Substitutions in a minibinder against an RNA-binding protein from Eubacteriales

The target is an RNA-binding protein from Eubacteriales, shown with this sequence: MVIYEQGGLVKSLSGHDKNEIFVILREEGEYLYLADGKTRTSDKPKRKNKKHVQIIHVKKEELNQKLVQGLPVTDVEIKTFIRHFKREN

The starting design is a 92-residue minibinder: MKKEFTLRITVKNEKLKNLDEERREDLINELKQVIAPFLKPYPKILMLKPEEDKVKIIITIEAEEEKEKEIKELKEKIKKEVEKVIEEFLSQ

Modelled complex:
């Protein structure tokens, strides 16, 4: 079973944002609320069906903890995490 | 002074080729749970990259510079534990 954890990453599989990387802010049924800290900020996330993303098995523990606790995350935190991932891959 | 340490672990097992997508995801979930306690005192980023016959594990840790030796020792401990968990999982 694929687990879509808050603070994890997905890659978009379709649409105008194909191949873009997003942080999972939360899960709601078949949908995910996603942010990249750029065009999709933490306060204006993108809603995408799980069918249209590929899970990336990476998690930043600090980001996960904040999101699980309902604490705000910043766009800088989101951008920095995505940038780190891209540098390592 | 705080520094960033990157641990890169590869665990190869030919039987991993035989996992379907569902069982592979279950293994990934179990490995995340098994690895996390080793890293508990440190802010970290944990990445698991399943491949056909191996799992690559990339761990980024933020810690004080004087912890370097302790952190390097974690690499081998985690590798051994992951090897055991994979073997046990594949025997089910």
């Amino acid at each position: 079973m694929v687990i879509y954890e808050q603070g994890g990453l997905v890659k978009s599989l379709s649409g105008h944002d194909k191949n873009e990387i997003f942080v999972i802010l939360r899960e709601e049924g078949e949908y995910l609320y996603l942010a990249d800290g750029k065009t999709r900020t933490s306060d204006k996330p993108k809603r995408k069906n799980k069918k249209h993303v590929q899970i990336i098995h990476v998690k930043k523990e600090e980001l996960n903890q904040k999101l699980v606790q309902g604490l705000p995350v910043t766009d800088v935190e989101i951008k920095t995490f995505i940038r780190h991932f891209k540098r390592e891959n | 002074m705080k520094k960033e340490f990157t641990l890169r672990i590869t665990v190869k097992n030919e039987k991993l080729k035989n996992l379907d997508e569902e069982r592979r995801e279950d293994l990934i979930n179990e490995l995340k749970q098994v690895i996390a306690p080793f890293l508990k005192p440190y802010p970290k980023i944990l990445m698991l990259k399943p491949e056909e016959d191996k799992v690559k594990i990339i761990i980024t840790i933020e810690a004080e510079e004087e912890k370097e030796k302790e952190i390097k020792e974690l690499k081998e401990k985690i590798k051994k534990e992951v090897e055991k968990v994979i073997e046990e999982f594949l025997s089910q």

All structures and effects described here come from computational predictions of the binding interface, not from measurements.

Trial 1 is E25L, which loses on predicted affinity against the parent, the best design so far. In the binder's second helix, E25 rests against target M1 and V2 and hydrogen-bonds to target H57. Leucine cannot make that bond, which may explain the loss, although the variant's position on the target is uncertain.

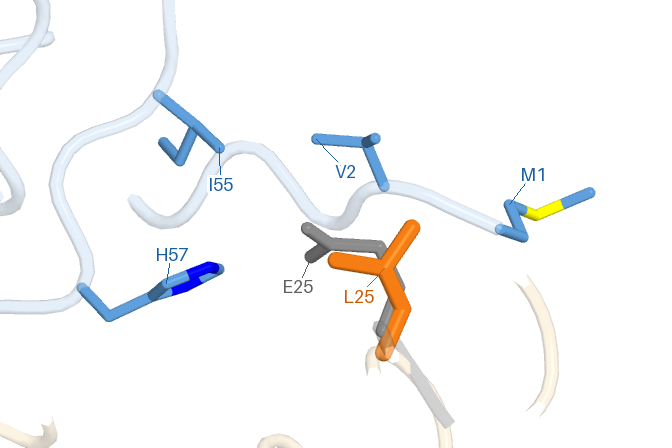
E25L near target M1, V2, I55 and H57, with the old side chain in gray, the new one in orange and target residues in blue. Throughout, dashed lines are the polar contacts of just the one model drawn; the text counts only contacts that most of the models share.

Carrying M47W in trial 2, the binder is expected to attach less firmly. M47, on the binder's second strand, lies against target V58, F85 and N89. Tryptophan touches the same residues, so the contacts alone do not explain the loss. A flexible methionine may fit this largely hydrophobic patch better than a broad, rigid ring.

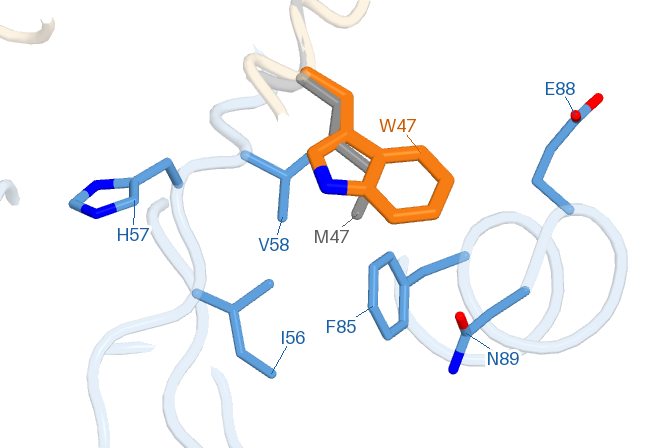
M47W beside target V58, F85 and N89.

Trial 3 compares E25Y with the parent, and its computed binding is worse. Tyrosine can form hydrogen bonds, but it is bulkier than glutamate and uncharged, so it may be a poor replacement beside target H57. The model cannot place this variant reliably.

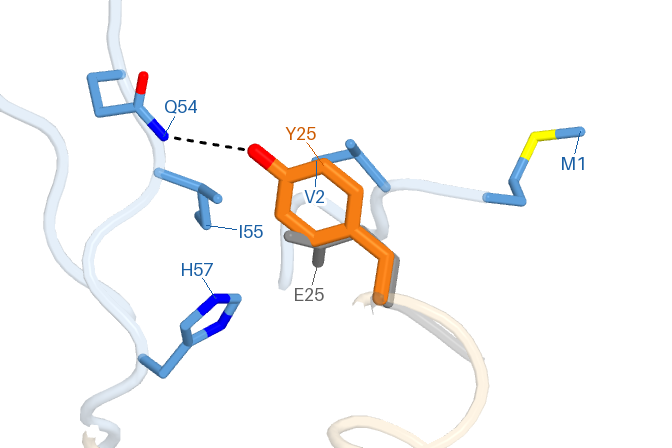
E25Y with target M1, V2, I55 and H57.

In trial 4, the L48E variant is predicted to be a far worse binder than the parent, with no dependable binding geometry. L48 belongs to the second strand and forms a backbone hydrogen bond with target H57. Glutamate has the same backbone atoms, so the trouble presumably lies in losing the hydrophobic side chain, which may hold the strand in position.

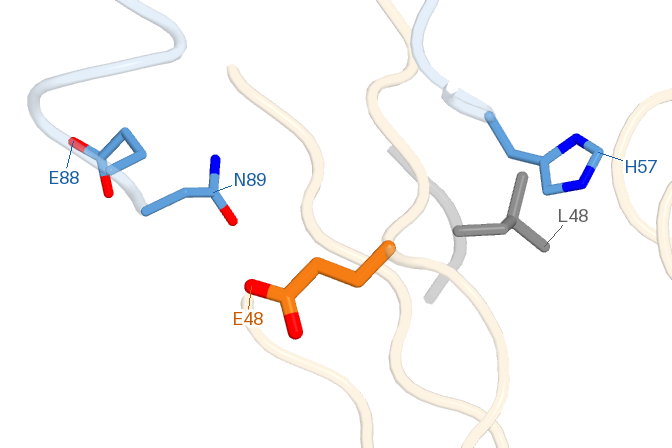
L48E laid onto the parent's pose, near target H57, E88 and N89.

Against the parent, the E25R variant of trial 5 loses heavily on modelled affinity. Glutamate can accept a hydrogen bond from target H57, whereas arginine is a donor with the opposite charge. Positive charge may also be unwelcome near the target's amino terminus at M1, though the predicted complex is too uncertain to confirm this.

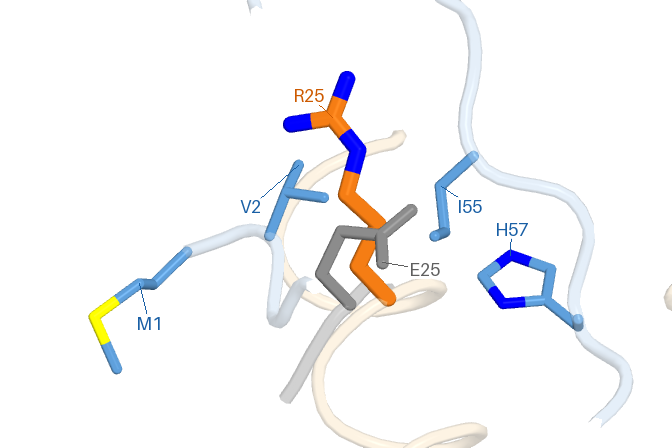
E25R near target M1, V2, I55 and H57.

With L48A in trial 6, the binder is predicted to hold on much less firmly, and how it docks is again unclear. Alanine adds no charge, so the loss with L48E need not reflect charge alone. Both results suggest that leucine's hydrophobic bulk supports the backbone pairing with target H57.

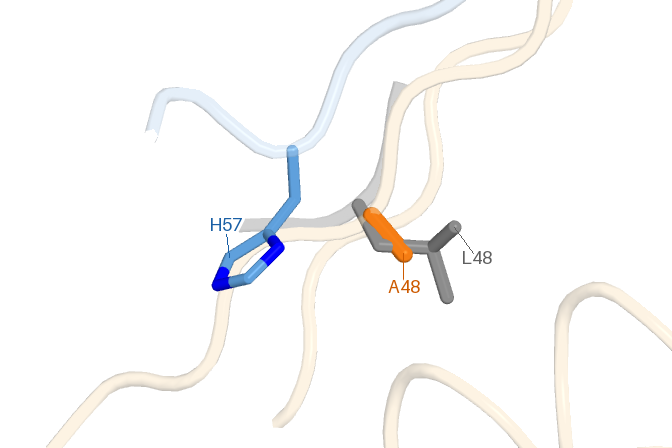
L48A superimposed on the parent's pose, beside target H57.

Trial 7 tests I45L, and its computed binding is far worse than the parent's. I45, on the second strand, nestles against target K60, F81 and H84, while the leucine variant has no trustworthy placement. The two side chains are the same size, but isoleucine branches next to the backbone. That shape favors strands and may also be what fits this patch.

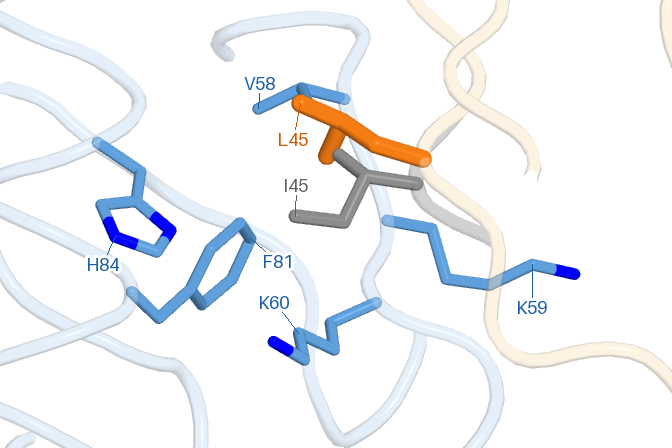
I45L among target V58, K59, K60, F81 and H84.

The E25K variant in trial 8 is modelled as a much poorer binder than the parent, and its contacts cannot be read reliably. Like arginine, lysine replaces an acceptor for target H57 with a positively charged donor. Both fare worse than leucine or tyrosine, suggesting that reversing this charge costs more than removing it.

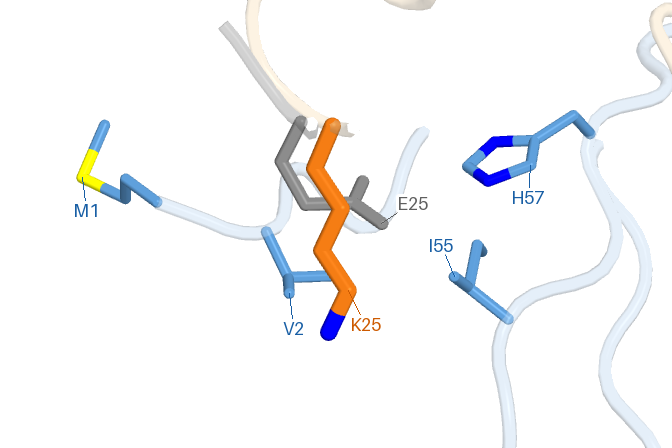
E25K alongside target M1, V2, I55 and H57.

In trial 9, P50Y roughly ties with the parent on predicted affinity. Proline, on the binder's second strand, touches target H57, whereas tyrosine makes no lasting contact. Meanwhile binder K32 gains a hydrogen bond to H57. The changes may offset each other, or both may matter little. The starting design remains the parent.

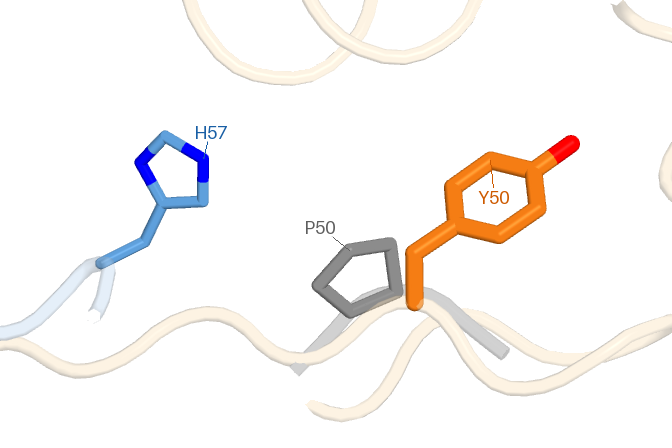
P50Y next to target H57.

Carrying Q33E in trial 10, the binder is expected to attach more firmly. Neither glutamine nor glutamate at this site in the second helix keeps a contact with the target, and binder P50 loses its contact with target H57. The contacts therefore do not explain the gain, which could be an indirect effect of charge or helix positioning. Q33E is carried forward in the new parent.

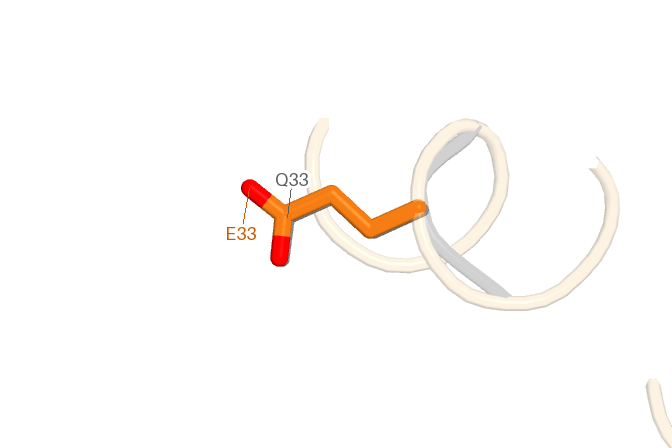
Q33E, with no target residue close enough to be drawn.

Trial 11 adds A36E to this parent, and computed binding is about equivalent. Alanine, in the second helix, makes no consistent contact with the target. The longer glutamate comes close to target E61, a like charge, and finds no favorable partner, which fits the lack of improvement. The parent stays as it is.

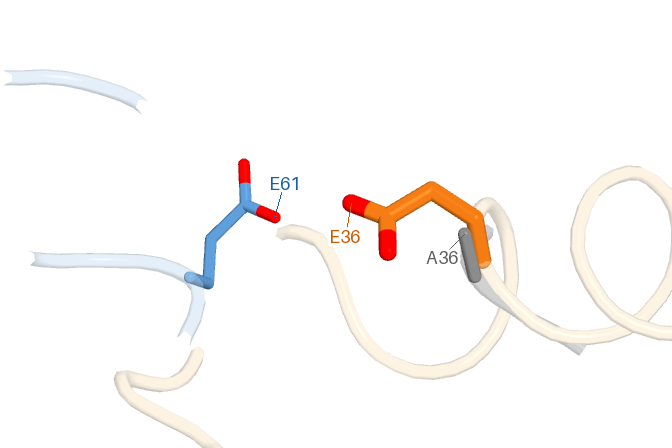
A36E near target E61.

In trial 12, the E22A variant is predicted to be about as good a binder as the parent. E22, in the second helix, only grazes target M1, and alanine does the same. This side chain appears to contribute little to the interface, and the substitution is not kept.

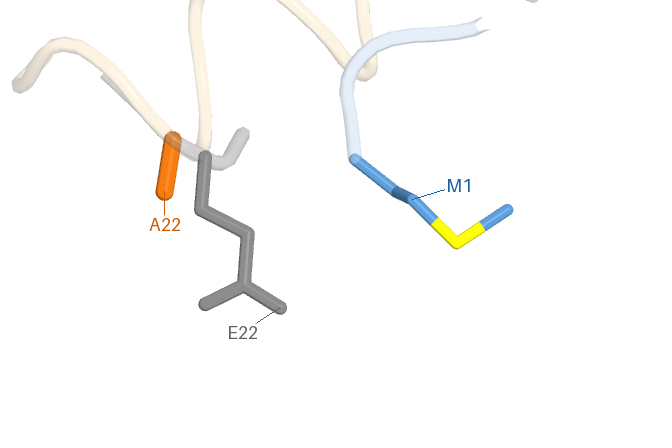
E22A beside target M1.

Against the parent, E25I in trial 13 loses on modelled affinity. Isoleucine keeps glutamate's contact with target V2 but gives up the hydrogen bond to H57, while binder P50 touches H57 again. This fits the earlier inference that hydrophobic contact at position 25 does not make up for the polar interaction.

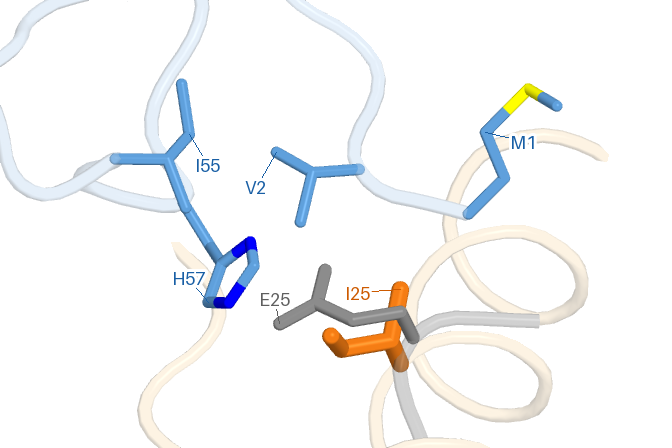
E25I with target M1, V2, I55 and H57.

With E25F in trial 14, the binder is expected to grip less firmly. The ring lies against target V2, I55 and H57, and binder P50 also regains contact with H57, but glutamate's hydrogen bond is gone. Even broader packing seems not to repay the loss of that bond and the negative charge.

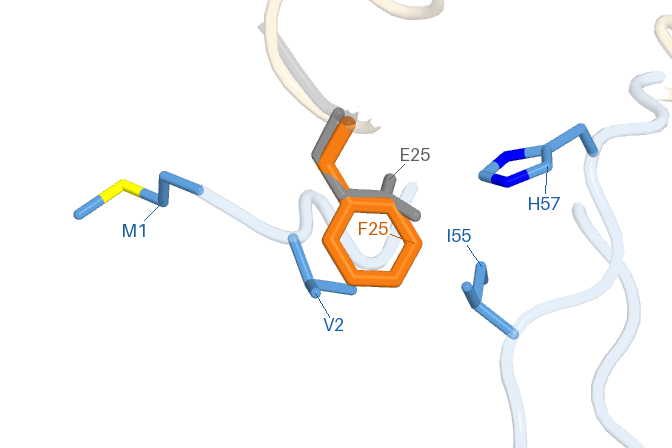
E25F against target V2, I55 and H57, with M1 nearby.

Trial 15 sets L46E against the parent, and its computed binding is far worse. L46, on the second strand, pairs with target K59 through a backbone hydrogen bond. A glutamate near a lysine might look attractive, yet the model finds no convincing arrangement for the complex. The strand may need a hydrophobic side chain here to stay in place.

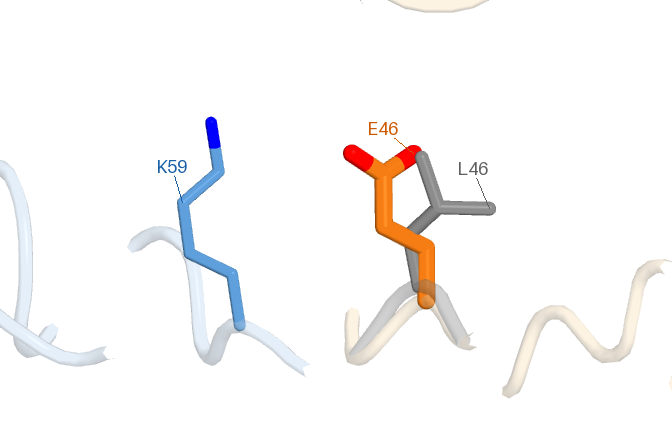
L46E next to target K59.

In trial 16, the I28H variant is predicted to be a worse binder than the parent. I28, in the second helix, leans on target H57. Histidine keeps that contact and adds a hydrogen bond, and binder K32 and P50 also come to touch H57. These gains do not explain the result. One possibility is that partly burying a polar ring costs more than the new bond returns.

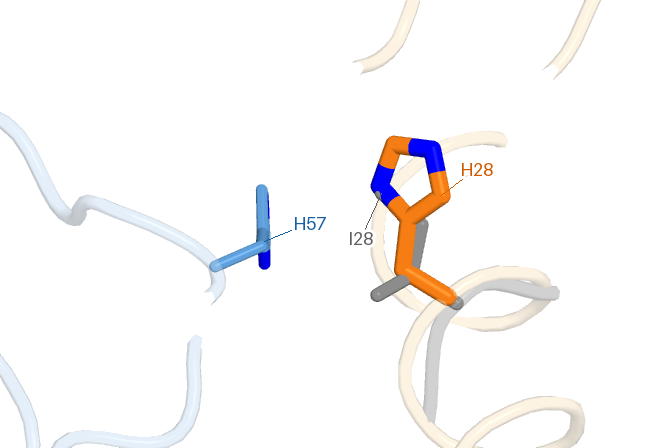
I28H beside target H57.

Against the parent, K44W in trial 17 wins by a large margin on predicted affinity. K44, on the second strand, touches target E61 and forms a backbone hydrogen bond with it. Tryptophan keeps both interactions and also lies against target K59, while binder P50 regains contact with H57. The ring probably covers the nonpolar stems of K59 and E61, and removing a positive charge near K59 may help too. The parent now carries Q33E+K44W.

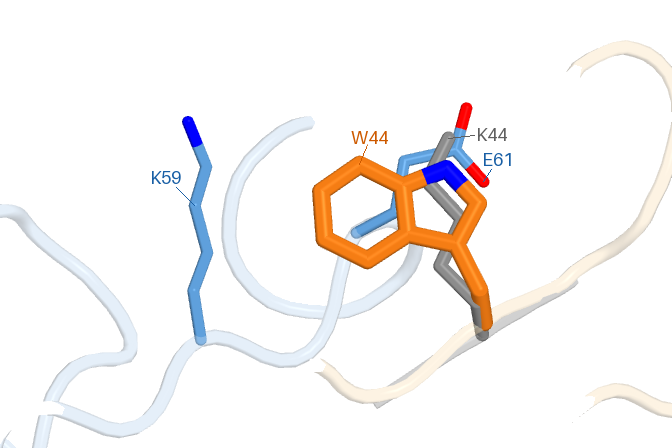
K44W with target K59 and E61.

Carrying L46V in trial 18, the binder is expected to attach about as firmly as the parent. Valine keeps the backbone hydrogen bond with target K59, and binder K32 gains a contact with H57. Taken with L46E, this suggests that the position needs hydrophobic character more than leucine's exact shape. The parent retains leucine.

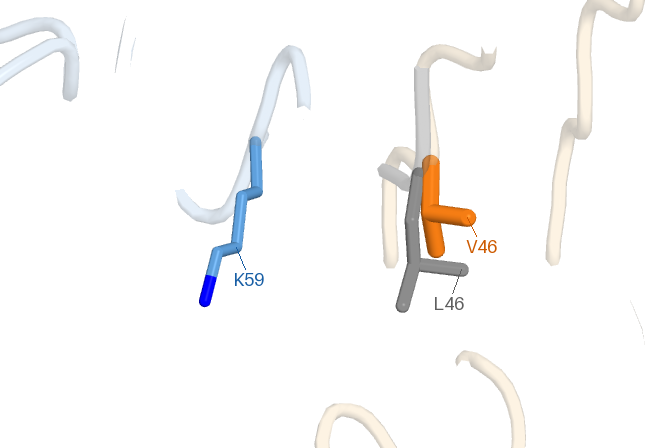
L46V beside target K59.

Trial 19 revisits A36E, now on the Q33E+K44W parent, and its computed binding is better. Where alanine had no lasting contact, glutamate forms a salt bridge with target K59, though it also sits near the like charge of target E5. Binder K32 now touches and hydrogen-bonds to H57, while P50 loses its contact there. The same substitution was neutral before K44W was present, so the tryptophan may position K59 for the salt bridge. A36E is kept.

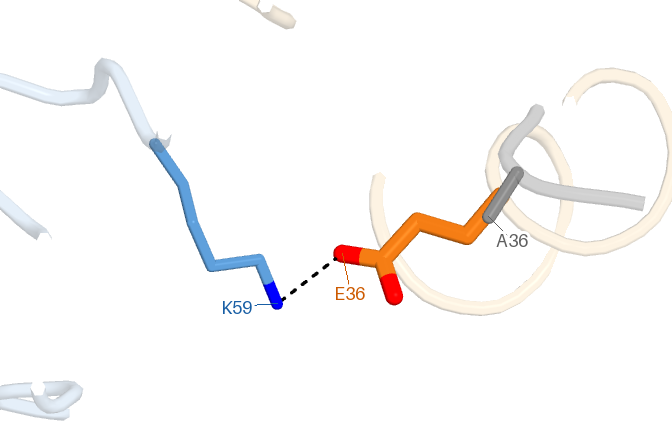
A36E near target K59.

The best design overall carries Q33E+A36E+K44W. Its predicted binding is far better than the starting design's, and its interface is modelled with confidence. Its sequence is: MKKEFTLRITVKNEKLKNLDEERREDLINELKEVIEPFLKPYPWILMLKPEEDKVKIIITIEAEEEKEKEIKELKEKIKKEVEKVIEEFLSQ

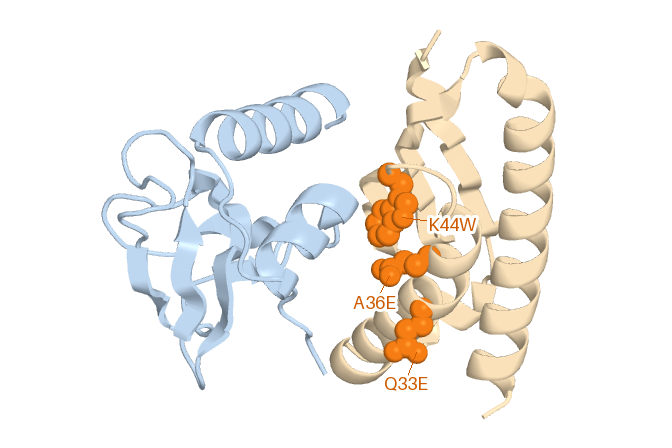
The final complex, with the target in pale blue, the binder in pale orange and side chains that differ from the start as orange spheres.

Against this target, the predictions favor a binder strand whose positions 44, 46 and 48 pair through the backbone with target E61, K59 and H57. Along it, they favor tryptophan at 44 to cover K59 and E61, isoleucine at 45 against K60, F81 and H84, and methionine at 47 against V58, F85 and N89. Position 46 accepts leucine or valine, while 48 does best with leucine among the residues tried.

On the binder's second helix, the predictions favor glutamate at 25 to hydrogen-bond with target H57 and isoleucine at 28 to rest against it. Glutamate at 33 helps for reasons the contacts do not show, and glutamate at 36 helps with W44 present, when it pairs with target K59. Binder D26 and N29 also bond to the backbone of target M1, and binder R8 and K49 engage target E88 and N89, but these positions are untested.

The predictions weigh most heavily against positive charge at binder position 25, glutamate at 46 or 48, alanine at 48 and leucine at 45. They also disfavor hydrophobic or aromatic residues at 25, tryptophan at 47 and histidine at 28, even where these preserve or add contacts.